Scientist: The target is peptide deformylase from the PVC group of bacteria, and the binder is an 88-residue minibinder.

Target sequence: MKNPPTGRSGDHFGAGPGLQLRLYPDAVLRTISNPIERFDSWLLDLRADMLALMRAHEGIGLAAPQVGIAQRLFVAEIHGRSVCLVNPEIAARAGSDRMLEGCLSLPGVQVDIERDRQVEVQGYDAYGRRRRHCVKGLWARVVQHEIDHLNGVLICDKAHQSI

Starting binder: IRVFFPEAYRLAREFYARLRNASPKDRKEIIRELLRELAAIARDPEDFRYMRNFLSLYFDELFDEALLNYFLNIAAFYFEELRRRQER

A model of the two together, with the target as the first chain:
């Protein structure tokens, strides 16, 4: 929620010209993000700002803790299709594949990570409508990566999976 | 999340549109071209293996079983070629 014109602006609501990427070891990256209960214009603005920041850094997924906001949403975009998923939960998992992952909050870090090849994810869109997606491949990997962020988990925690 | 290897990502995006819009007959030739170009930018077999894994996920929704098998066969050829080159 943006402050009214006469009110004080907070750092998480854009006192300045937009969101800023938070880099390891910023404590917010280790915070377990809180469920979102209000689906209002602030959330729509956050979604838009997160998509813009993600694109500016050539990312394909971004979670709210990475912009200093410990709330449970992420955005992603693959093949020109974008999604915002609020209060996401993985309901089912299947299969396995392996890919080298990078993270916008960990510049220069790359980890070869095994993840589920297919996941069923549930949640809400930014308008509060219930959503359920069965995704595979790169989508499944992005979903798992971004949900890890919401739980304070970073790819550097998974380095031992390579061996 | 960020895609690793910027040149491979640029190549993947370019070829995704071509592959999606191609007839089934033409898709094998496009995959051959893609993997040849990927092998040309890979500096060693390890880089190629990581790029191949990314590509398999990036194109997953476009692959049926036959096309995936073709992709893996051509990728195996280039992996072995790069491995031999490194051993010299």
């Amino acid at each position: 929620m943006k402050n009214p014109p006469t009110g004080r602006s907070g750092d998480h609501f854009g006192a300045g010209p937009g969101l800023q990427l938070r880099l390891y070891p910023d404590a917010v990256l280790r915070t377990i993000s809180n469920p979102i209960e209000r689906f209002d214009s602030w959330l729509l603005d956050l979604r838009a700002d997160m998509l813009a920041l993600m694109r500016a850094h050539e990312g394909i997924g971004l979670a709210a803790p990475q912009v200093g906001i410990a709330q449970r949403l992420f955005v992603a975009e693959i093949h020109g299709r974008s999604v915002c998923l609020v209060n996401p939960e993985i309901a089912a998992r299947a299969g396995s594949d392996r890919m080298l992952e990078g993270c916008l909050s960990l510049p220069g870090v790359q980890v070869d990570i095994e993840r589920d090849r297919q996941v069923e994810v549930q949640g809400y869109d930014a308008y509060g409508r219930r959503r359920r997606h069965c995704v595979k491949g790169l989508w499944a990997r992005v979903v798992q990566h971004e949900i890890d962020h919401l739980n304070g988990v970073l790819i550097c925690d998974k380095a031992h999976q390579s061996i | 999340i960020r895609v690793f290897f910027p040149e491979a990502y640029r190549l993947a995006r370019e070829f995704y549109a071509r592959l999606r819009n191609a007839s089934p007959k033409d898709r094998k030739e496009i995959i051959r071209e893609l993997l040849r170009e990927l092998a040309a930018i890979a500096r060693d077999p390890e880089d190629f293996r990581y790029m191949r894994n990314f590509l398999s996920l990036y194109f997953d929704e476009l692959f049926d079983e036959a096309l995936l098998n073709y992709f893996l066969n051509i990728a195996a050829f280039y992996f072995e070629e790069l491995r031999r080159r490194q051993e010299r």

What is the site like?

Colleague: It combines nonpolar target residues such as Ile60, Leu100 and Leu138 with charged ones such as Arg117, Arg141 and Glu146. The binder meets it with its N-terminal loop and first and third helices. Every structure and binding effect here is predicted by computation, not measured.

Scientist: Take binder phenylalanine 4 to histidine, tyrosine 9 to leucine and tyrosine 58 to methionine. On the target, Phe4 touches Leu100 and Gln110, Tyr9 touches Ile60, and Tyr58 touches His79 and Leu138.

Colleague: The modelled interaction gets much weaker. His4 adds a hydrogen bond to Gln110 and Met58 keeps the old contacts, but Leu9 hardly reaches Ile60, and binder Glu61 loses target His79 and Arg81. Losing the tyrosine rings may loosen the fit.

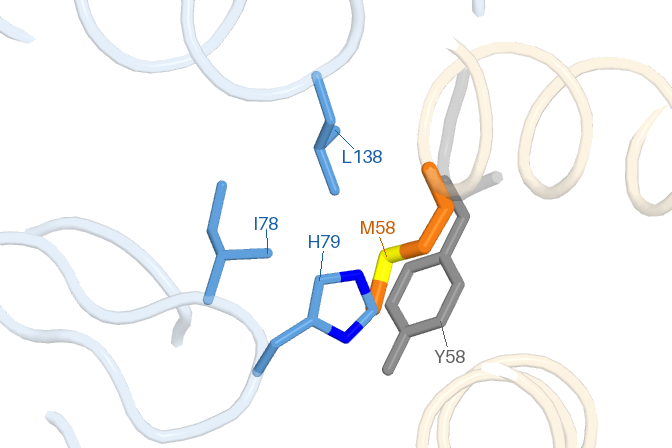
Tyrosine 58 to methionine near Ile78, His79 and Leu138, with the old side chain gray, the new one orange and target residues blue. These views use one predicted model apiece and draw its polar contacts as dashes; the text goes by what most predictions agree on, which may be fewer bonds.

Scientist: What about arginine 13 to serine, tyrosine 50 to histidine and phenylalanine 77 to tyrosine? Only Tyr50 contacts the target, at Leu100 and Asp112.

Colleague: This mutant ranks better and becomes the working design. His50 keeps both partners, the other two make no lasting contact, and binder Glu61 loses its hydrogen bond to target His79. The contacts don't explain the gain.

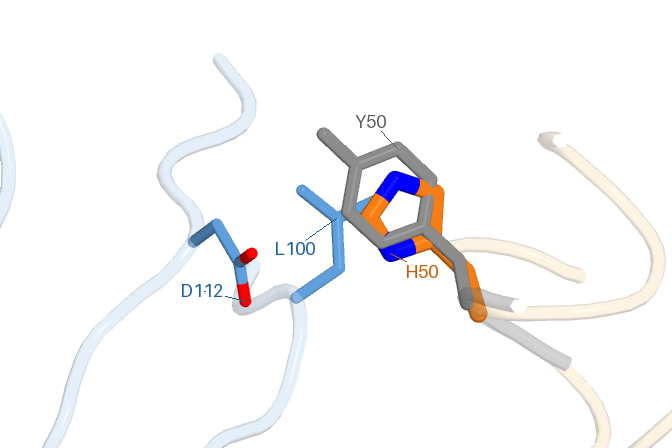
Tyrosine 50 to histidine beside target Leu100 and Asp112.

Scientist: And isoleucine 1 to glutamate with glutamate 61 to arginine? Ile1 nestles against target Ile60, Glu101, Val142 and His145, its backbone hydrogen-bonding to Ile60, Gly61 and Glu146. Binder Glu61 pairs with target Arg81.

Colleague: The pair is predicted to be strongly deleterious. The binder can't be placed reliably, so there are no new contacts to read. Each mutation plausibly brings like charges together, Glu1 near the target's glutamates and Arg61 near its Arg81.

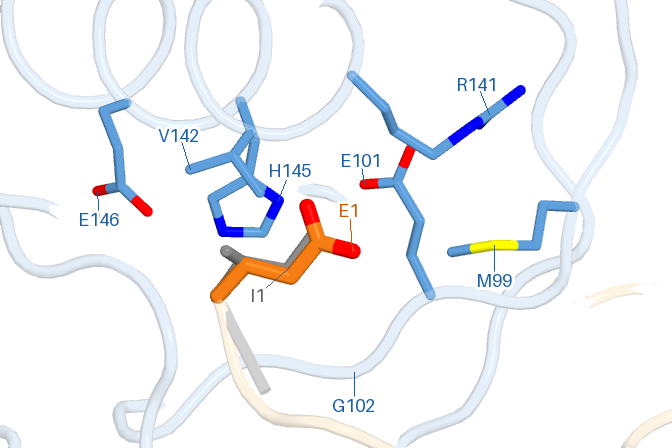
Isoleucine 1 to glutamate among target Glu101, Val142, His145 and Glu146.

Scientist: Suppose that same isoleucine 1 goes to methionine, and leucine 57 to glutamine. Leu57 lies against target Asp97, Met99, Gly137, Leu138 and Arg141.

Colleague: That is expected to be a stronger binder, and both mutations join the working design. Met1 keeps the backbone bonds and also reaches Arg141. Gln57 adds hydrogen bonds to Arg141 and the backbone of target Arg98. A flexible nonpolar chain may fill the pocket better, and an amide may suit the polar rim, but their shares can't be separated.

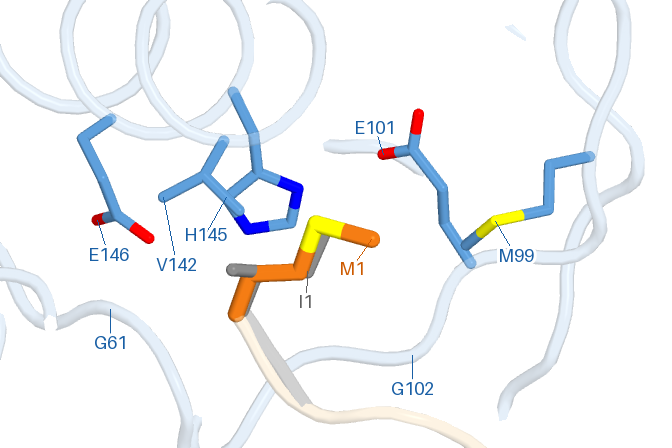
Isoleucine 1 to methionine among target Gly61, Glu101, Val142 and His145.

Scientist: How about glutamate 61 to histidine? In the working design it only brushes target His79, Arg81 and Lys136.

Colleague: The change is predicted to be neutral, so Glu61 stays. His61 rests against His79, which suggests one modest contact replacing another.

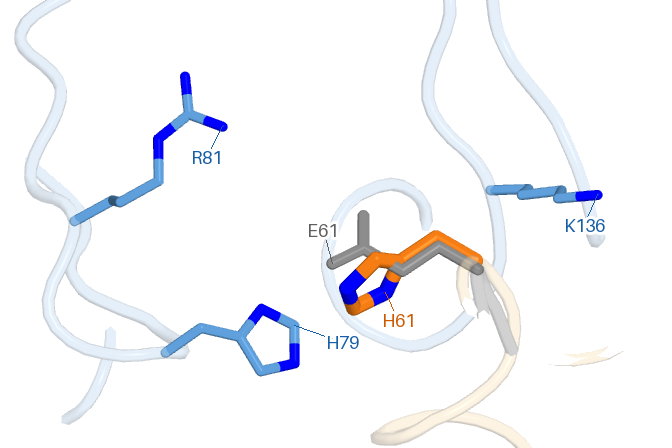
Glutamate 61 to histidine near target His79, Arg81 and Lys136.

Scientist: Consider arginine 2 to histidine, phenylalanine 5 to methionine and tyrosine 16 to glutamine. On the target, Arg2 touches Gly102 and Leu104, Phe5 touches Leu100, and Tyr16 touches His79.

Colleague: This mutant ranks worse. His2 and Gln16 keep their partners, but Met5 loses Leu100 and binder Val3 leaves target Ile60. New links appear, including a salt bridge from binder Arg10 to target Glu58, but apparently can't offset the looser loop packing.

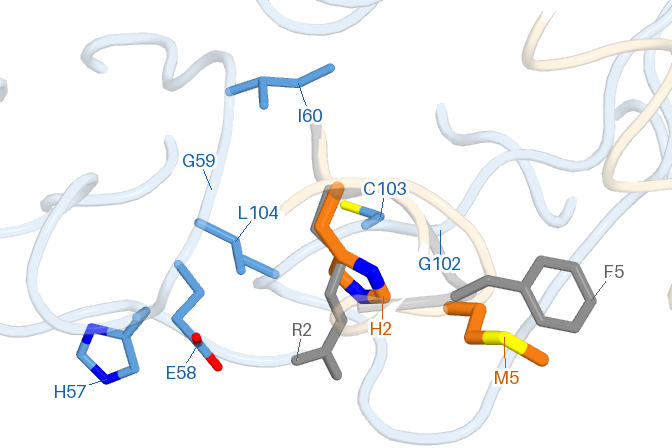
Arginine 2 to histidine and phenylalanine 5 to methionine, with target Ile60, Gly102, Cys103 and Leu104.

Scientist: What of tyrosine 9 to leucine, tyrosine 58 to isoleucine and glutamate 61 to tyrosine? Tyr9 touches target Ile60, Tyr58 touches Ile78, His79 and Leu138, and Glu61 grazes His79, Arg81 and Lys136.

Colleague: A much weaker binder is expected. Tyr61 finds target Val135 and Lys136, but Ile58 loses Ile78 and a hydrogen bond to His79, while Leu9 and binder Val3 both lose Ile60. Both mutants replacing these two tyrosines fare badly, so their bulk probably matters, though neither isolates the cause.

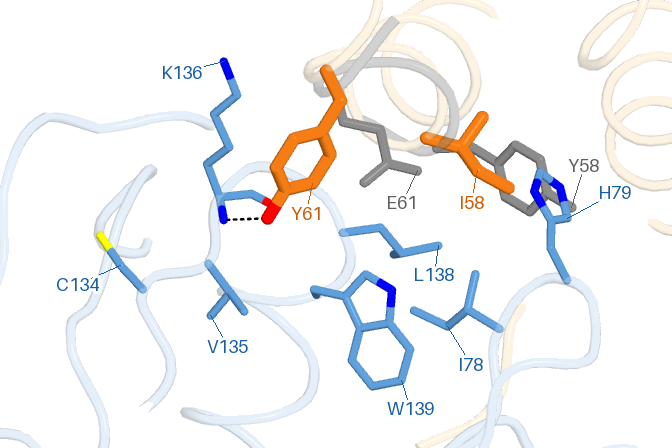
Tyrosine 58 to isoleucine and glutamate 61 to tyrosine near target Ile78, His79, Lys136 and Leu138.

Scientist: And phenylalanine 4 to alanine? The ring lies against target Leu100 and Gln110.

Colleague: The modelled interaction gets stronger, and Ala4 enters the working design. It still touches both residues, and its backbone now hydrogen-bonds to Gln110. A small side chain may let the loop settle closer.

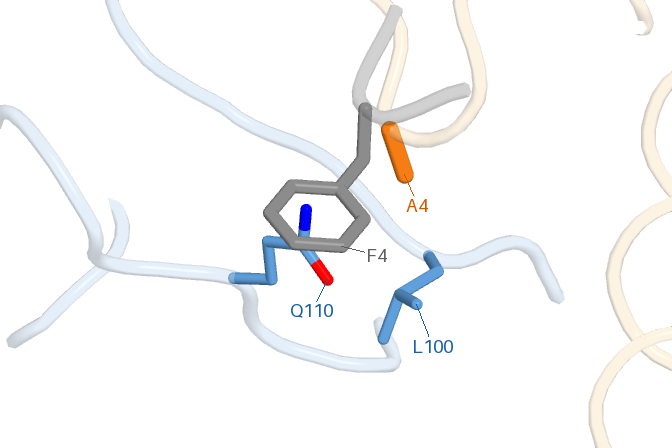
Phenylalanine 4 to alanine beside target Leu100 and Gln110.

Scientist: Take arginine 2 to glutamine, valine 3 to asparagine and glutamine 57 to glutamate. Arg2 lies along target Gly102 to Leu104, Val3 touches Ile60, and Gln57 hydrogen-bonds to Arg98 and Arg141.

Colleague: Together they are predicted to be deleterious. Gln2 keeps its contacts, but polar Asn3 scarcely meets Ile60. Glu57 forms a salt bridge with Arg141, yet loses the Arg98 bond and sits near negative target Asp97. Unlike an amide, its carboxylate can't donate a hydrogen bond, which may contribute.

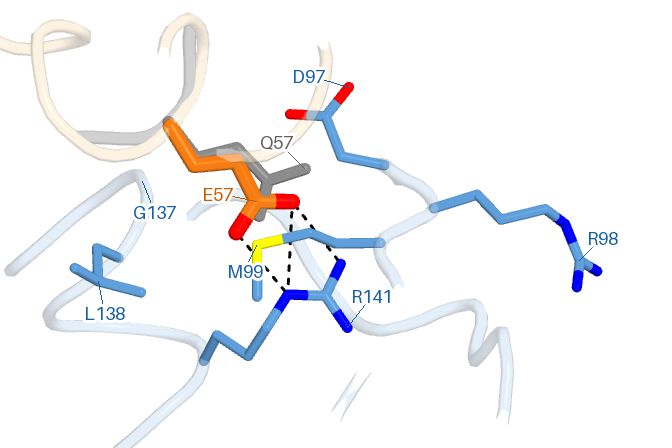
Glutamine 57 to glutamate near target Asp97, Arg98 and Arg141.

Scientist: What about tyrosine 58 to phenylalanine? Tyr58 packs against target Ile78, His79 and Leu138, with its backbone hydrogen-bonded to His79.

Colleague: It ranks about level, so Tyr58 stays. Phe58 keeps the packing without that bond, while binder Tyr9 gains one to the His79 backbone. The hydroxyl at 58 seems dispensable.

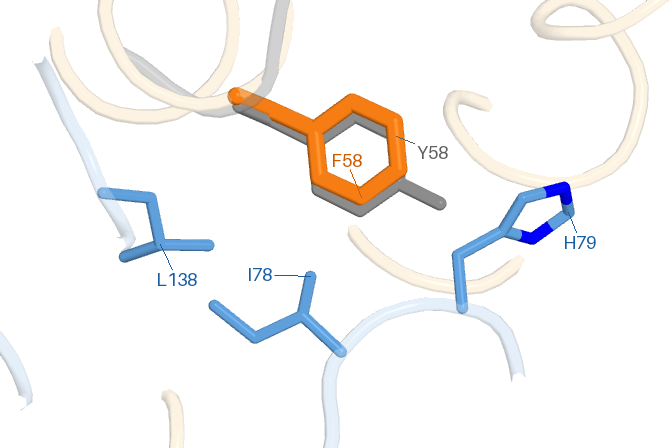
Tyrosine 58 to phenylalanine beside target Ile78, His79 and Leu138.

Scientist: And leucine 19 to isoleucine, isoleucine 41 to methionine and alanine 76 to glutamate? None has a steady target contact.

Colleague: The modelled interaction is essentially unchanged, and none is kept. All remain off the interface, and a new salt bridge from binder Glu65 to target Arg117 brings no evident gain.

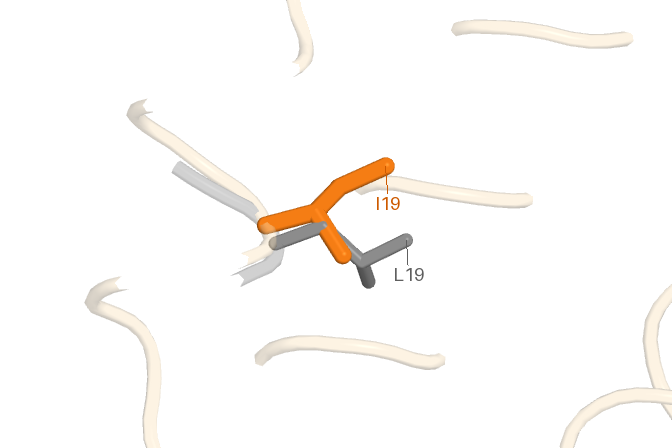
Leucine 19 to isoleucine, with no target residue close enough to draw.

Scientist: How about asparagine 53 to arginine? Asn53 just skims target Arg98 and Met99.

Colleague: That is predicted to be neutral and isn't adopted. Arg53 only brushes Arg98, probably too lightly to matter.

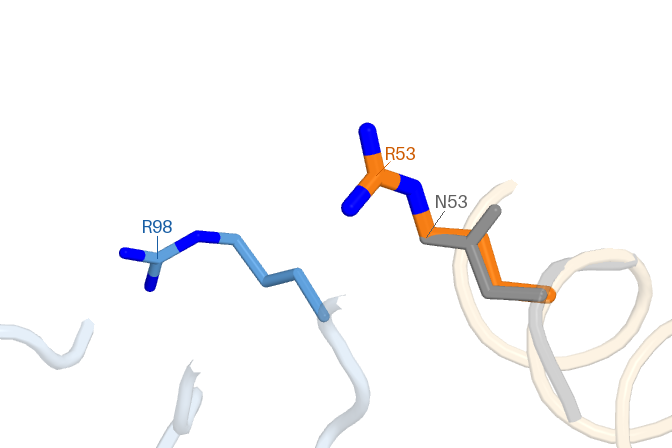
Asparagine 53 to arginine near target Arg98.

Scientist: And leucine 19 to isoleucine alone, away from the target?

Colleague: Binding is expected to be much the same, so Leu19 stays. The similar side chain likewise makes no lasting contact.

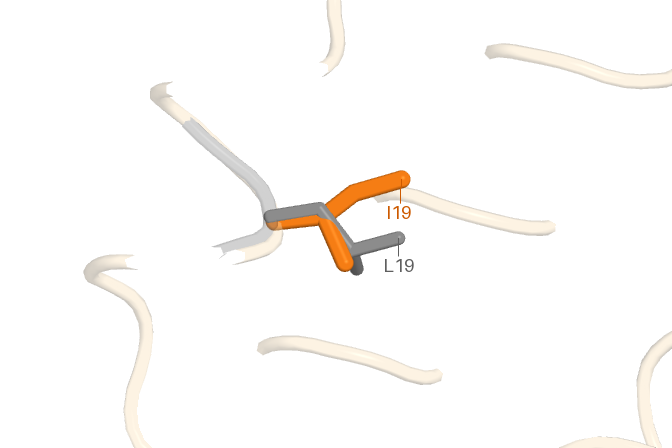
Leucine 19 to isoleucine, with no target residue within drawing range.

Scientist: Suppose asparagine 53 to arginine comes with leucine 62 to isoleucine. Asn53 skims target Arg98 and Met99, and binder Leu62 has no steady partner.

Colleague: The mutant ranks about the same and is set aside. Ile62 stays off the target, while Arg53 forms a salt bridge with target Asp112. If exposed to water, such a pair may add little.

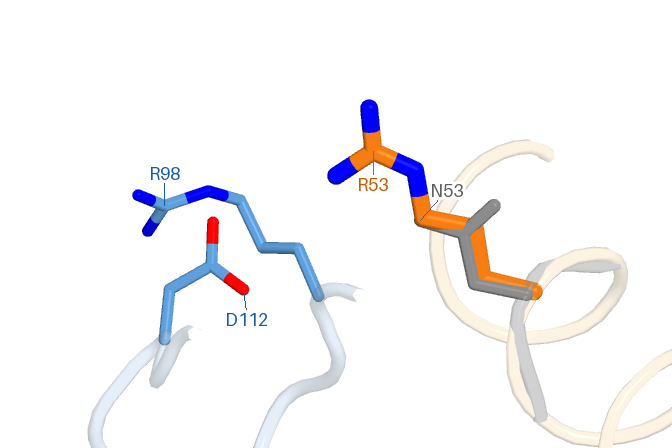
Asparagine 53 to arginine near target Arg98 and Asp112.

Scientist: What about alanine 17 to aspartate with asparagine 53 to arginine? Ala17 has no steady partner, and Asn53 has those same faint contacts.

Colleague: No real change in binding is predicted, so neither is kept. Arg53 again pairs with Asp112, and Asp17 hydrogen-bonds to target His79. Binder Tyr9 and Tyr58 also form new bonds to His79, but Tyr58 loses its packing and backbone bond there, so gains and losses may cancel.

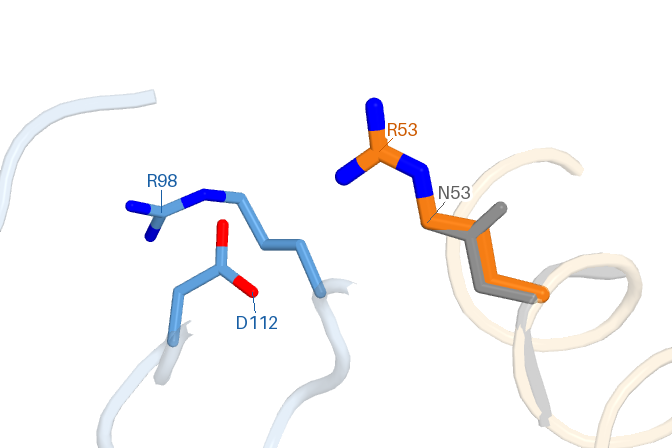
Asparagine 53 to arginine, shown with target Arg98 and Asp112.

Scientist: Which design is best overall?

Colleague: The one carrying Met1, Ala4, Ser13, His50, Gln57 and Tyr77. It ranks far better than the start, with a confidently predicted interface.

Final binder: MRVAFPEAYRLASEFYARLRNASPKDRKEIIRELLRELAAIARDPEDFRHMRNFLSQYFDELFDEALLNYFLNIAAYYFEELRRRQER

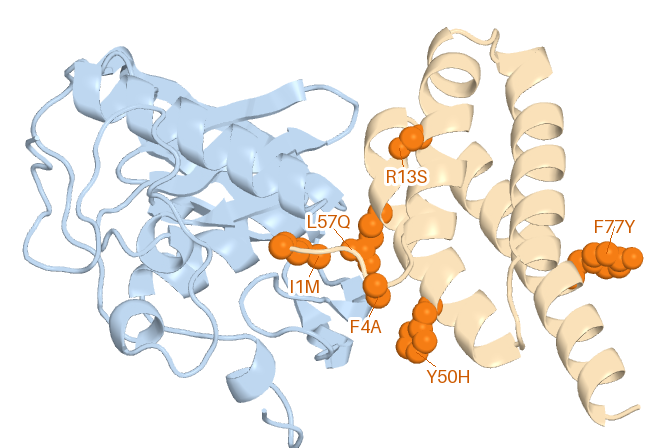
The final complex, with the target pale blue, the binder pale orange and side chains that differ from the start as orange spheres.

Scientist: So what does this target want?

Colleague: The predictions favor an N-terminal loop held by backbone hydrogen bonds to target Ile60, Gly61, Gly102 and Glu146, with nonpolar methionine at binder position 1 and a small residue at 4. They favor keeping binder Val3 and Tyr9 against target Ile60, and Phe5 against Leu100. On the third helix, they favor a neutral amide at 57 and an aromatic ring at 58, while binder Phe54 packs against target Met99 and Leu138, and binder Asp60 pairs with Arg117 and Lys136.

They argue against acids at binder positions 1 and 57, arginine at 61, a polar residue at 3, and losing the rings at 5, 9 and 58, though all those warnings come from combined mutations. Extra salt bridges at the edge bring no clear predicted benefit.